Interviewer: What is the target?

Designer: A large polyvalent protein associated domain-containing protein from Microbacteriaceae, possibly just one domain of it.

Interviewer: The target sequence is MSTMIPTKDVAKLLRTELRAAFPGVKFTVRCSTGTASAWMNVSWADGPTTGQVDEIAGRFEGRKFNGMTDSYDHQGSVLIAGQGAAMPEEVVYGCDGILTARTFTAAGHLEAQRVIETDSSIPYVRVCDEDGNLLKGAGNLIRPGDEVQIAGHGYSDWMDVHQAAHLALYERDLTPARTK

The starting 64-residue minibinder is MRLKKLLYKLMENKKLTKKQAMGFFEYIVSVFNEDQDNGKLDDKEYKEMKKLLKKYKKEIIKMP

Here is the predicted structure of the unmutated complex.
Amino acid sequence: MSTMIPTKDVAKLLRTELRAAFPGVKFTVRCSTGTASAWMNVSWADGPTTGQVDEIAGRFEGRKFNGMTDSYDHQGSVLIAGQGAAMPEEVVYGCDGILTARTFTAAGHLEAQRVIETDSSIPYVRVCDEDGNLLKGAGNLIRPGDEVQIAGHGYSDWMDVHQAAHLALYERDLTPARTK
Amino acid sequence: MRLKKLLYKLMENKKLTKKQAMGFFEYIVSVFNEDQDNGKLDDKEYKEMKKLLKKYKKEIIKMP
């Protein structure tokens, strides 16, 4: 018989791991409420990529999608070290899924613009002004008429400046280097 | 609601690479979090949207 760690306690464990892995980055870990829903959202500004964060967060998901069977594989229980010489304890994380998302500050938008203008593999677009404010027409949601043209890839009909910034920065770690 | 339309529009775009799809997904999740923080989603909308986002993340993972 295994012990299930409640979603709130899984969130505490996740916050601890993220703080250890990315010191100086403020993570918001938000649990769902209500009936037995065991989901979390993780967000942060600039900082590490979602790939870096997903590597840590994925350890706490209790289910994993299996693309070969088009179904969910239950990850089952996890063994954790017992205190002292005690036998490892078998636990199950009470977490059905973790959604991670990075947001960008004005500094992040300016970096996206620099990347767009210097990386020829990325469709050219202007996403922000000189101060890092996203350009007019870039709402919080994609709508017809809010999109900007992005040359070279056929995205111009529906990509807005937010999507362009996220595309430019998806693989770029924005965490400042530590000063010795 | 508008987030659902955005997500479905993204899911219909077959020209995206896996990395591009993950980048756009990241943006959609950030808007979802902001809307919840600002009280723009009731409990039913919030739970429905989480289920859709989890499903789409799994579809992106299946991409080559």
């Amino acid at each position: 018989m295994s012990t299930m760690i409640p979603t709130k306690d899984v969130a505490k464990l996740l916050r601890t791991e993220l703080r250890a892995a990315f010191p100086g980055v403020k993570f918001t870990v938000r649990c769902s409420t209500g009936t037995a829903s065991a989901w979390m959202n993780v967000s942060w500004a600039d900082g590490p990529t979602t790939g870096q964060v997903d590597e840590i967060a994925g350890r706490f998901e209790g289910r994993k999608f299996n693309g070969m069977t088009d179904s969910y594989d239950h990850q089952g229980s996890v063994l954790i070290a017992g205190q002292g010489a005690a036998m490892p304890e078998e636990v199950v994380y009470g977490c059905d899924g973790i959604l991670t998302a990075r947001t960008f500050t004005a500094a992040g938008h300016l970096e996206a613009q620099r990347v767009i203008e210097t990386d020829s593999s990325i469709p050219y677009v202007r996403v922000c002004d000189e101060d890092g404010n996203l350009l007019k027409g870039a709402g919080n949601l994609i709508r017809p008429g809010d999109e900007v043209q992005i040359a070279g890839h056929g995205y111009s009909d529906w990509m807005d400046v937010h999507q362009a910034a996220h595309l430019a920065l998806y693989e770029r770690d924005l965490t400042p280097a530590r000063t010795k | 609601m508008r987030l659902k339309k955005l997500l479905y529009k993204l899911m219909e775009n077959k020209k995206l690479t896996k990395k591009q799809a993950m980048g756009f997904f990241e943006y959609i999740v950030s808007v979802f979090n902001e809307d919840q923080d600002n009280g723009k989603l009731d409990d039913k909308e919030y739970k429905e949207m989480k289920k859709l986002l989890k499903k789409y993340k799994k579809e992106i993972i299946k991409m080559p």

Where is the site?

Designer: It spans target strands bearing W39, N41 and I98 to T103, a helix bearing H166, L167 and Y170, and nearby loops. However plausible, all structures and binding effects here are predictions, not measurements.

Interviewer: Is binding better after D37Q in the binder's second helix?

Designer: Not better; predicted binding is about unchanged, so D37 stays. The substitution removes a negative charge, but neither version has a reliable pose to interpret.

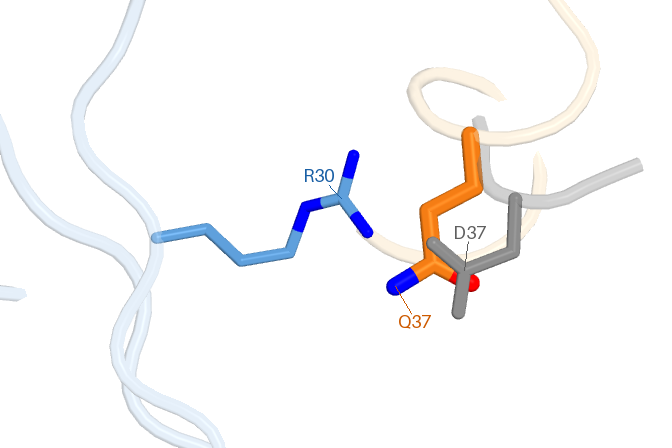
D37Q near target R30, with old side chains gray, new ones orange and target residues blue in all close-ups. In every panel, a dashed line is a polar contact in that particular model; some don't hold up in repeat predictions, and the text doesn't count them.

Interviewer: I need a binder at least as good as the running best. Does K58R, in the third helix, clear that bar?

Designer: It roughly matches it in the prediction, but isn't adopted. The positive charge remains and the pose is still uncertain.

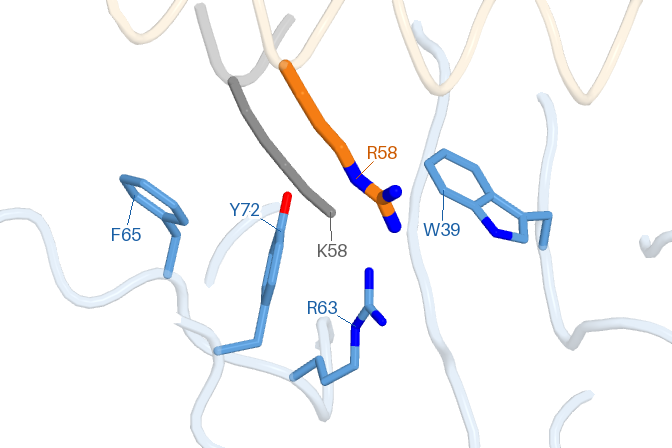
K58R with target W39, R63, F65 and Y72.

Interviewer: Verdict on L6E/L53E?

Designer: Detrimental, as modelled. Charging leucines in the first and third helices may cost hydrophobic packing, though without a dependable pose that is a guess.

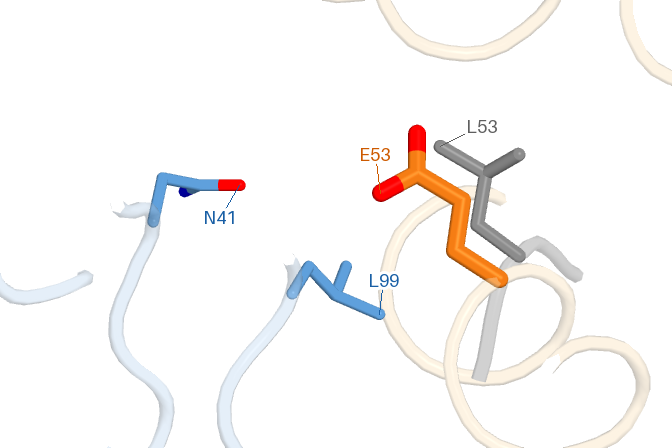
L53E with target N41 and L99.

Interviewer: Give me a call on Y46E: keep, cut, or indifferent?

Designer: Keep; predicted binding improves, making this the running best. A credible pose emerges, yet E46, in the third helix, makes no consistent target contact, so its contacts don't explain the gain.

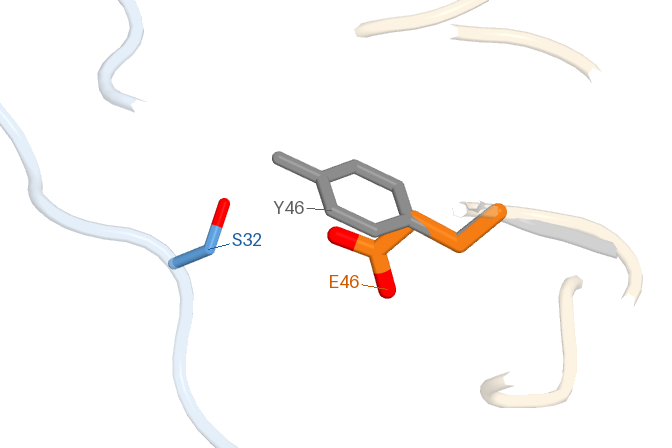
Y46E near target S32, with the old binder laid onto the new pose.

Interviewer: E26P: good idea or bad idea for binding?

Designer: Bad idea; predicted binding drops sharply. E26, in the second helix, hydrogen-bonds to target T50 and H166. Proline cannot make those side-chain bonds and tends to disrupt helices, which may be why the pose becomes unreliable.

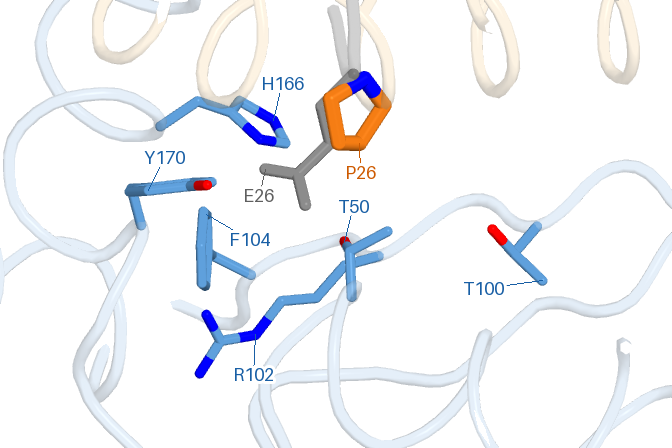
E26P with target T50, H166 and Y170.

Interviewer: Is binding better after M22W?

Designer: No, it's predicted to be far worse. The second helix's flexible M22 rests against target Y170. With tryptophan there is no trustworthy pose, perhaps because its rigid rings don't fit.

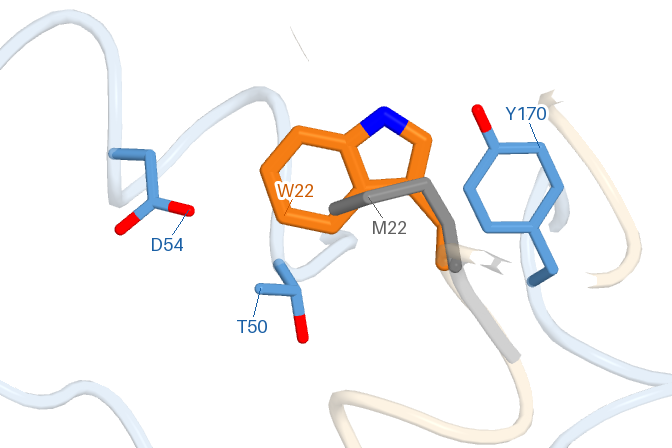
M22W with target T50, D54 and Y170.

Interviewer: Does V29W at least match the running best?

Designer: No, it falls far short in the prediction. V29, on the same helix, sits against target A101. Tryptophan leaves the pose unresolved, suggesting little room beside that strand.

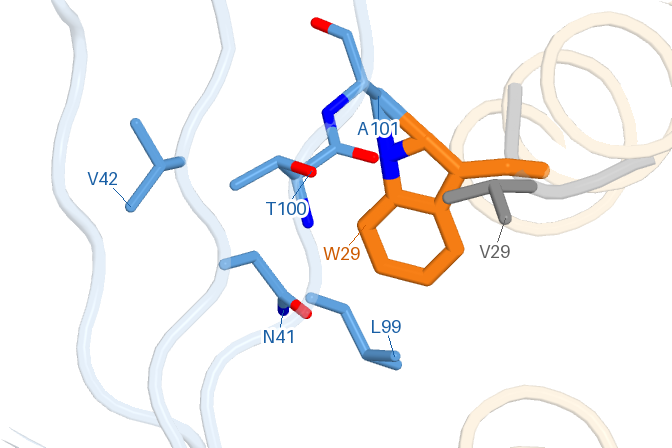
V29W with target N41, L99, T100 and A101.

Interviewer: Verdict on K50Q/K51Q?

Designer: Beneficial in the model, and both carry forward. In the third helix, position 50 switches its hydrogen bond from target S32 to S37, keeping W39 but leaving L99. Position 51 goes from grazing target F65 to grazing W39. Binder F24 also gains target M159 and L167, while binder K54 loses its salt bridge to E61. Neutral amides may suit this partly hydrophobic surface, but the substitutions can't be credited separately.

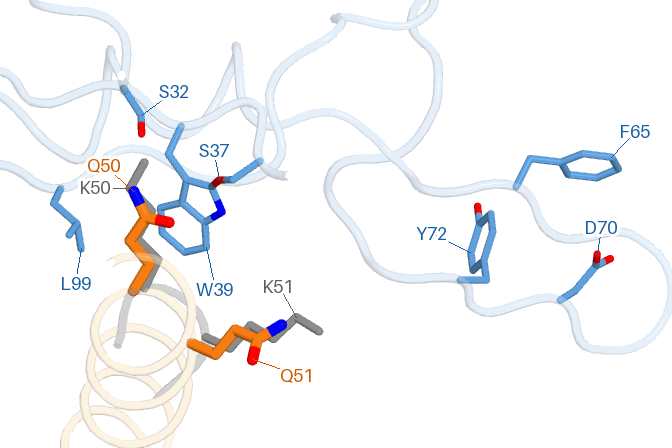
K50Q/K51Q with target S32, S37, W39, F65 and L99.

Interviewer: Your call on Q20E/V29A?

Designer: Keep both; computed binding improves. Position 20, in the second helix, still lies against target L167 and adds a hydrogen bond to H153, a reasonable partner for a carboxylate. Alanine at 29 only skims target T100 and A101, and binder K54 regains its bridge to E61. Either substitution could be responsible.

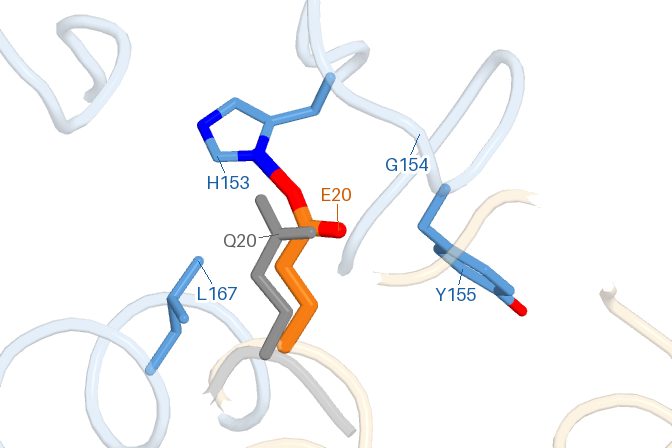
Q20E with target H153 and L167.

Interviewer: E20L/S30I/E46L: good idea or bad?

Designer: Bad; predicted affinity drops, so the running best stands. L20 meets target I150 and L167, I30 presses on R102, T103 and H166 where serine only brushed, and L46 reaches A36. But E20's hydrogen bond to target H153 goes, as does one E46 has by now formed with S32. The added packing may not repay those losses.

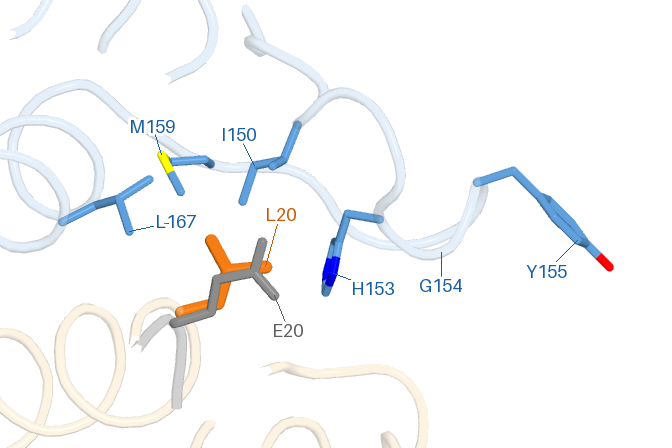
E20L with target I150, H153 and L167.

Interviewer: Is binding better after Q36V/K47L/K58R?

Designer: Better, yes, by prediction, and all three stay. Binder position 36 trades a hydrogen bond to target N41 for packing against R30. Where K47 only grazed target A36, leucine nestles against T35, A36 and W39, and binder D43 gains hydrogen bonds to T35. R58 has no persistent contact. Leucine beside an aromatic ring is an appealing explanation, but it isn't isolated.

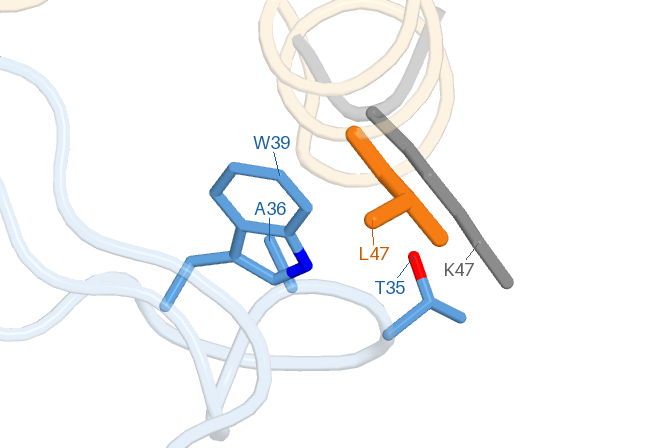
K47L with target T35, A36 and W39.

Interviewer: Does E46D clear the bar of the running best?

Designer: No, it's predicted to fall far short. Aspartate keeps the charge and the hydrogen bond to target S32, but the pose shifts and binder D43 loses hydrogen bonds to T35. The shorter side chain may reach S32 only by displacing the binder.

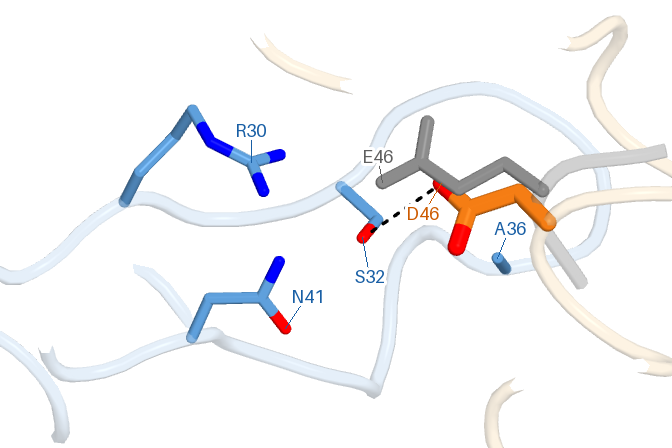
E46D with target R30, S32, A36 and N41.

Interviewer: Verdict on E20F/D43L?

Designer: Strongly detrimental, as computed. F20 adds target Y155 and M159 to its L167 contact. L43, in the third helix, lies against target T33 and G34 without aspartate's hydrogen bonds to T35. Binder E26 and E46 also lose their bonds to H166 and S32. Hydrophobic groups may unsettle these polar contacts, though the blame can't be divided.

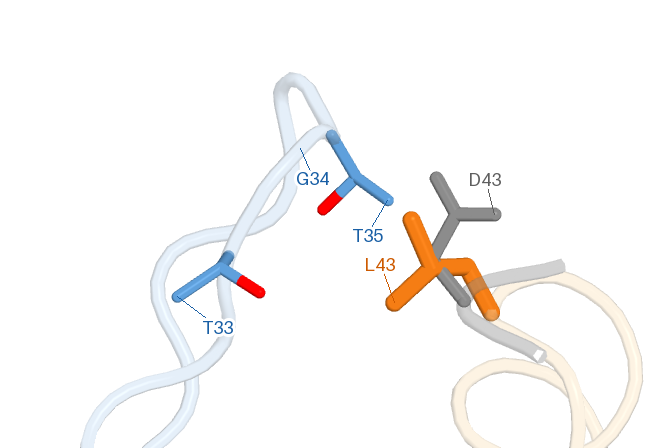
D43L with target T33, G34 and T35.

Interviewer: Keep or cut G23A?

Designer: Keep; modelled binding improves. Glycine scarcely reaches target H166 and L167, whereas alanine packs against L167 and Y170. Its methyl probably fills a small gap and may steady the second helix. Binder D43 loses its bonds to target T35, so those appear dispensable.

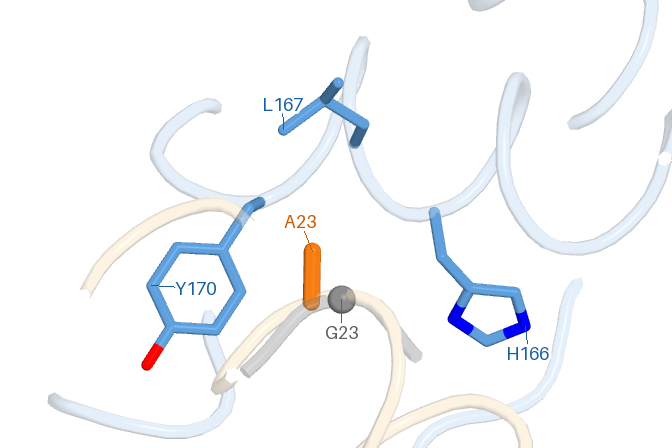
G23A with target H166, L167 and Y170.

Interviewer: L16K/Q51F: good idea or bad?

Designer: Bad; predicted binding drops. Binder L16, in a loop, lightly touches target I150 and H153, while lysine finds no lasting partner. F51 lies against target W39, as glutamine already did, and binder F32 and E46 lose contact with N41. Either substitution could be the cause.

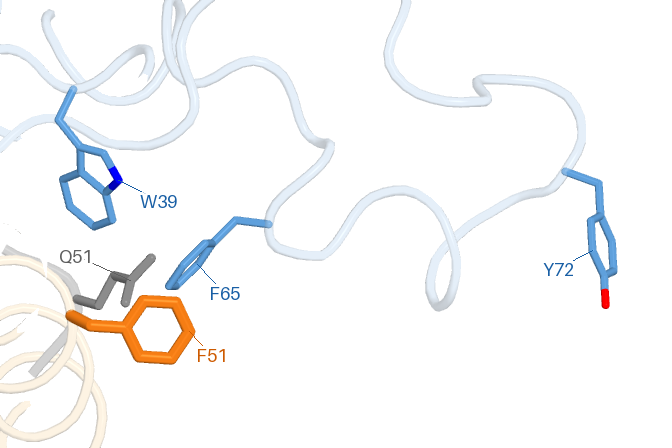
Q51F with target W39, F65 and Y72.

Interviewer: Is binding better after M22K?

Designer: No, it's predicted to be worse. Lysine keeps the packing against target Y170 and adds a hydrogen bond to it, but binder K19, F32 and D43 lose contacts with E171, N41 and T33. Given the tryptophan result too, this spot seems to prefer a flexible, uncharged side chain.

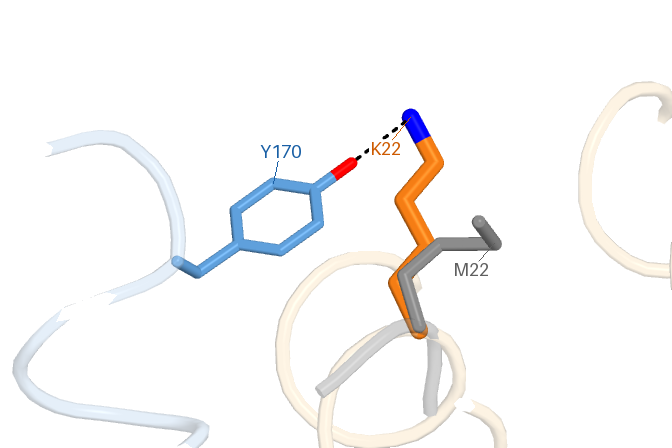
M22K with target Y170.

Interviewer: Which design is best overall?

Designer: The variant that added G23A, predicted to bind far better than the start, with a confident interface: MRLKKLLYKLMENKKLTKKEAMAFFEYIASVFNEDVDNGKLDDKEELEMQQLLKKYKREIIKMP

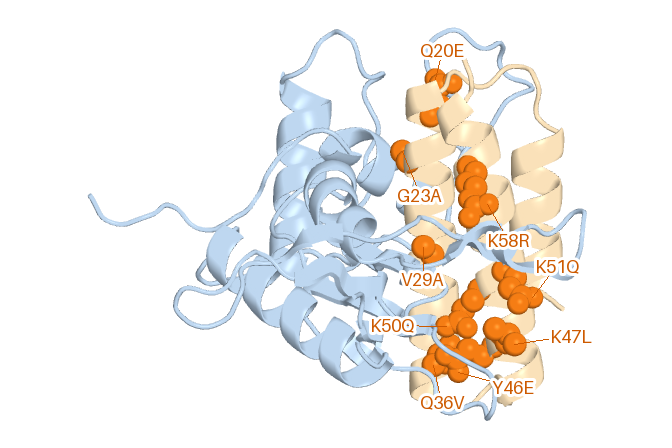
The final complex, target pale blue and binder pale orange, with side chains that differ from the start as orange spheres.

Interviewer: So what does this target want?

Designer: The predictions favor two binder helices sharing the interface. On the second, they favor methionine at 22 and alanine at 23 against target Y170, glutamate at 26 bonding to T50 and H166, and a small residue at 29 beside A101. Binder F24 and Y27 lie against the target's helix, and E20 bonds to H153.

On the third, they favor glutamate at 46 and glutamine at 50, bonding to target S32 and N41, with binder L47 and Q51 against W39. Binder K15, K19, K54 and K57 form salt bridges to target D157, E171, E61 and D54 respectively, though no variant tests those.

They disfavor tryptophan at 22 or 29, lysine at 22, proline at 26 and aspartate at 46. Making 20, 43 or 46 hydrophobic also fares poorly, though only combinations show it. An extra contact is no guarantee of better predicted binding when others slip away.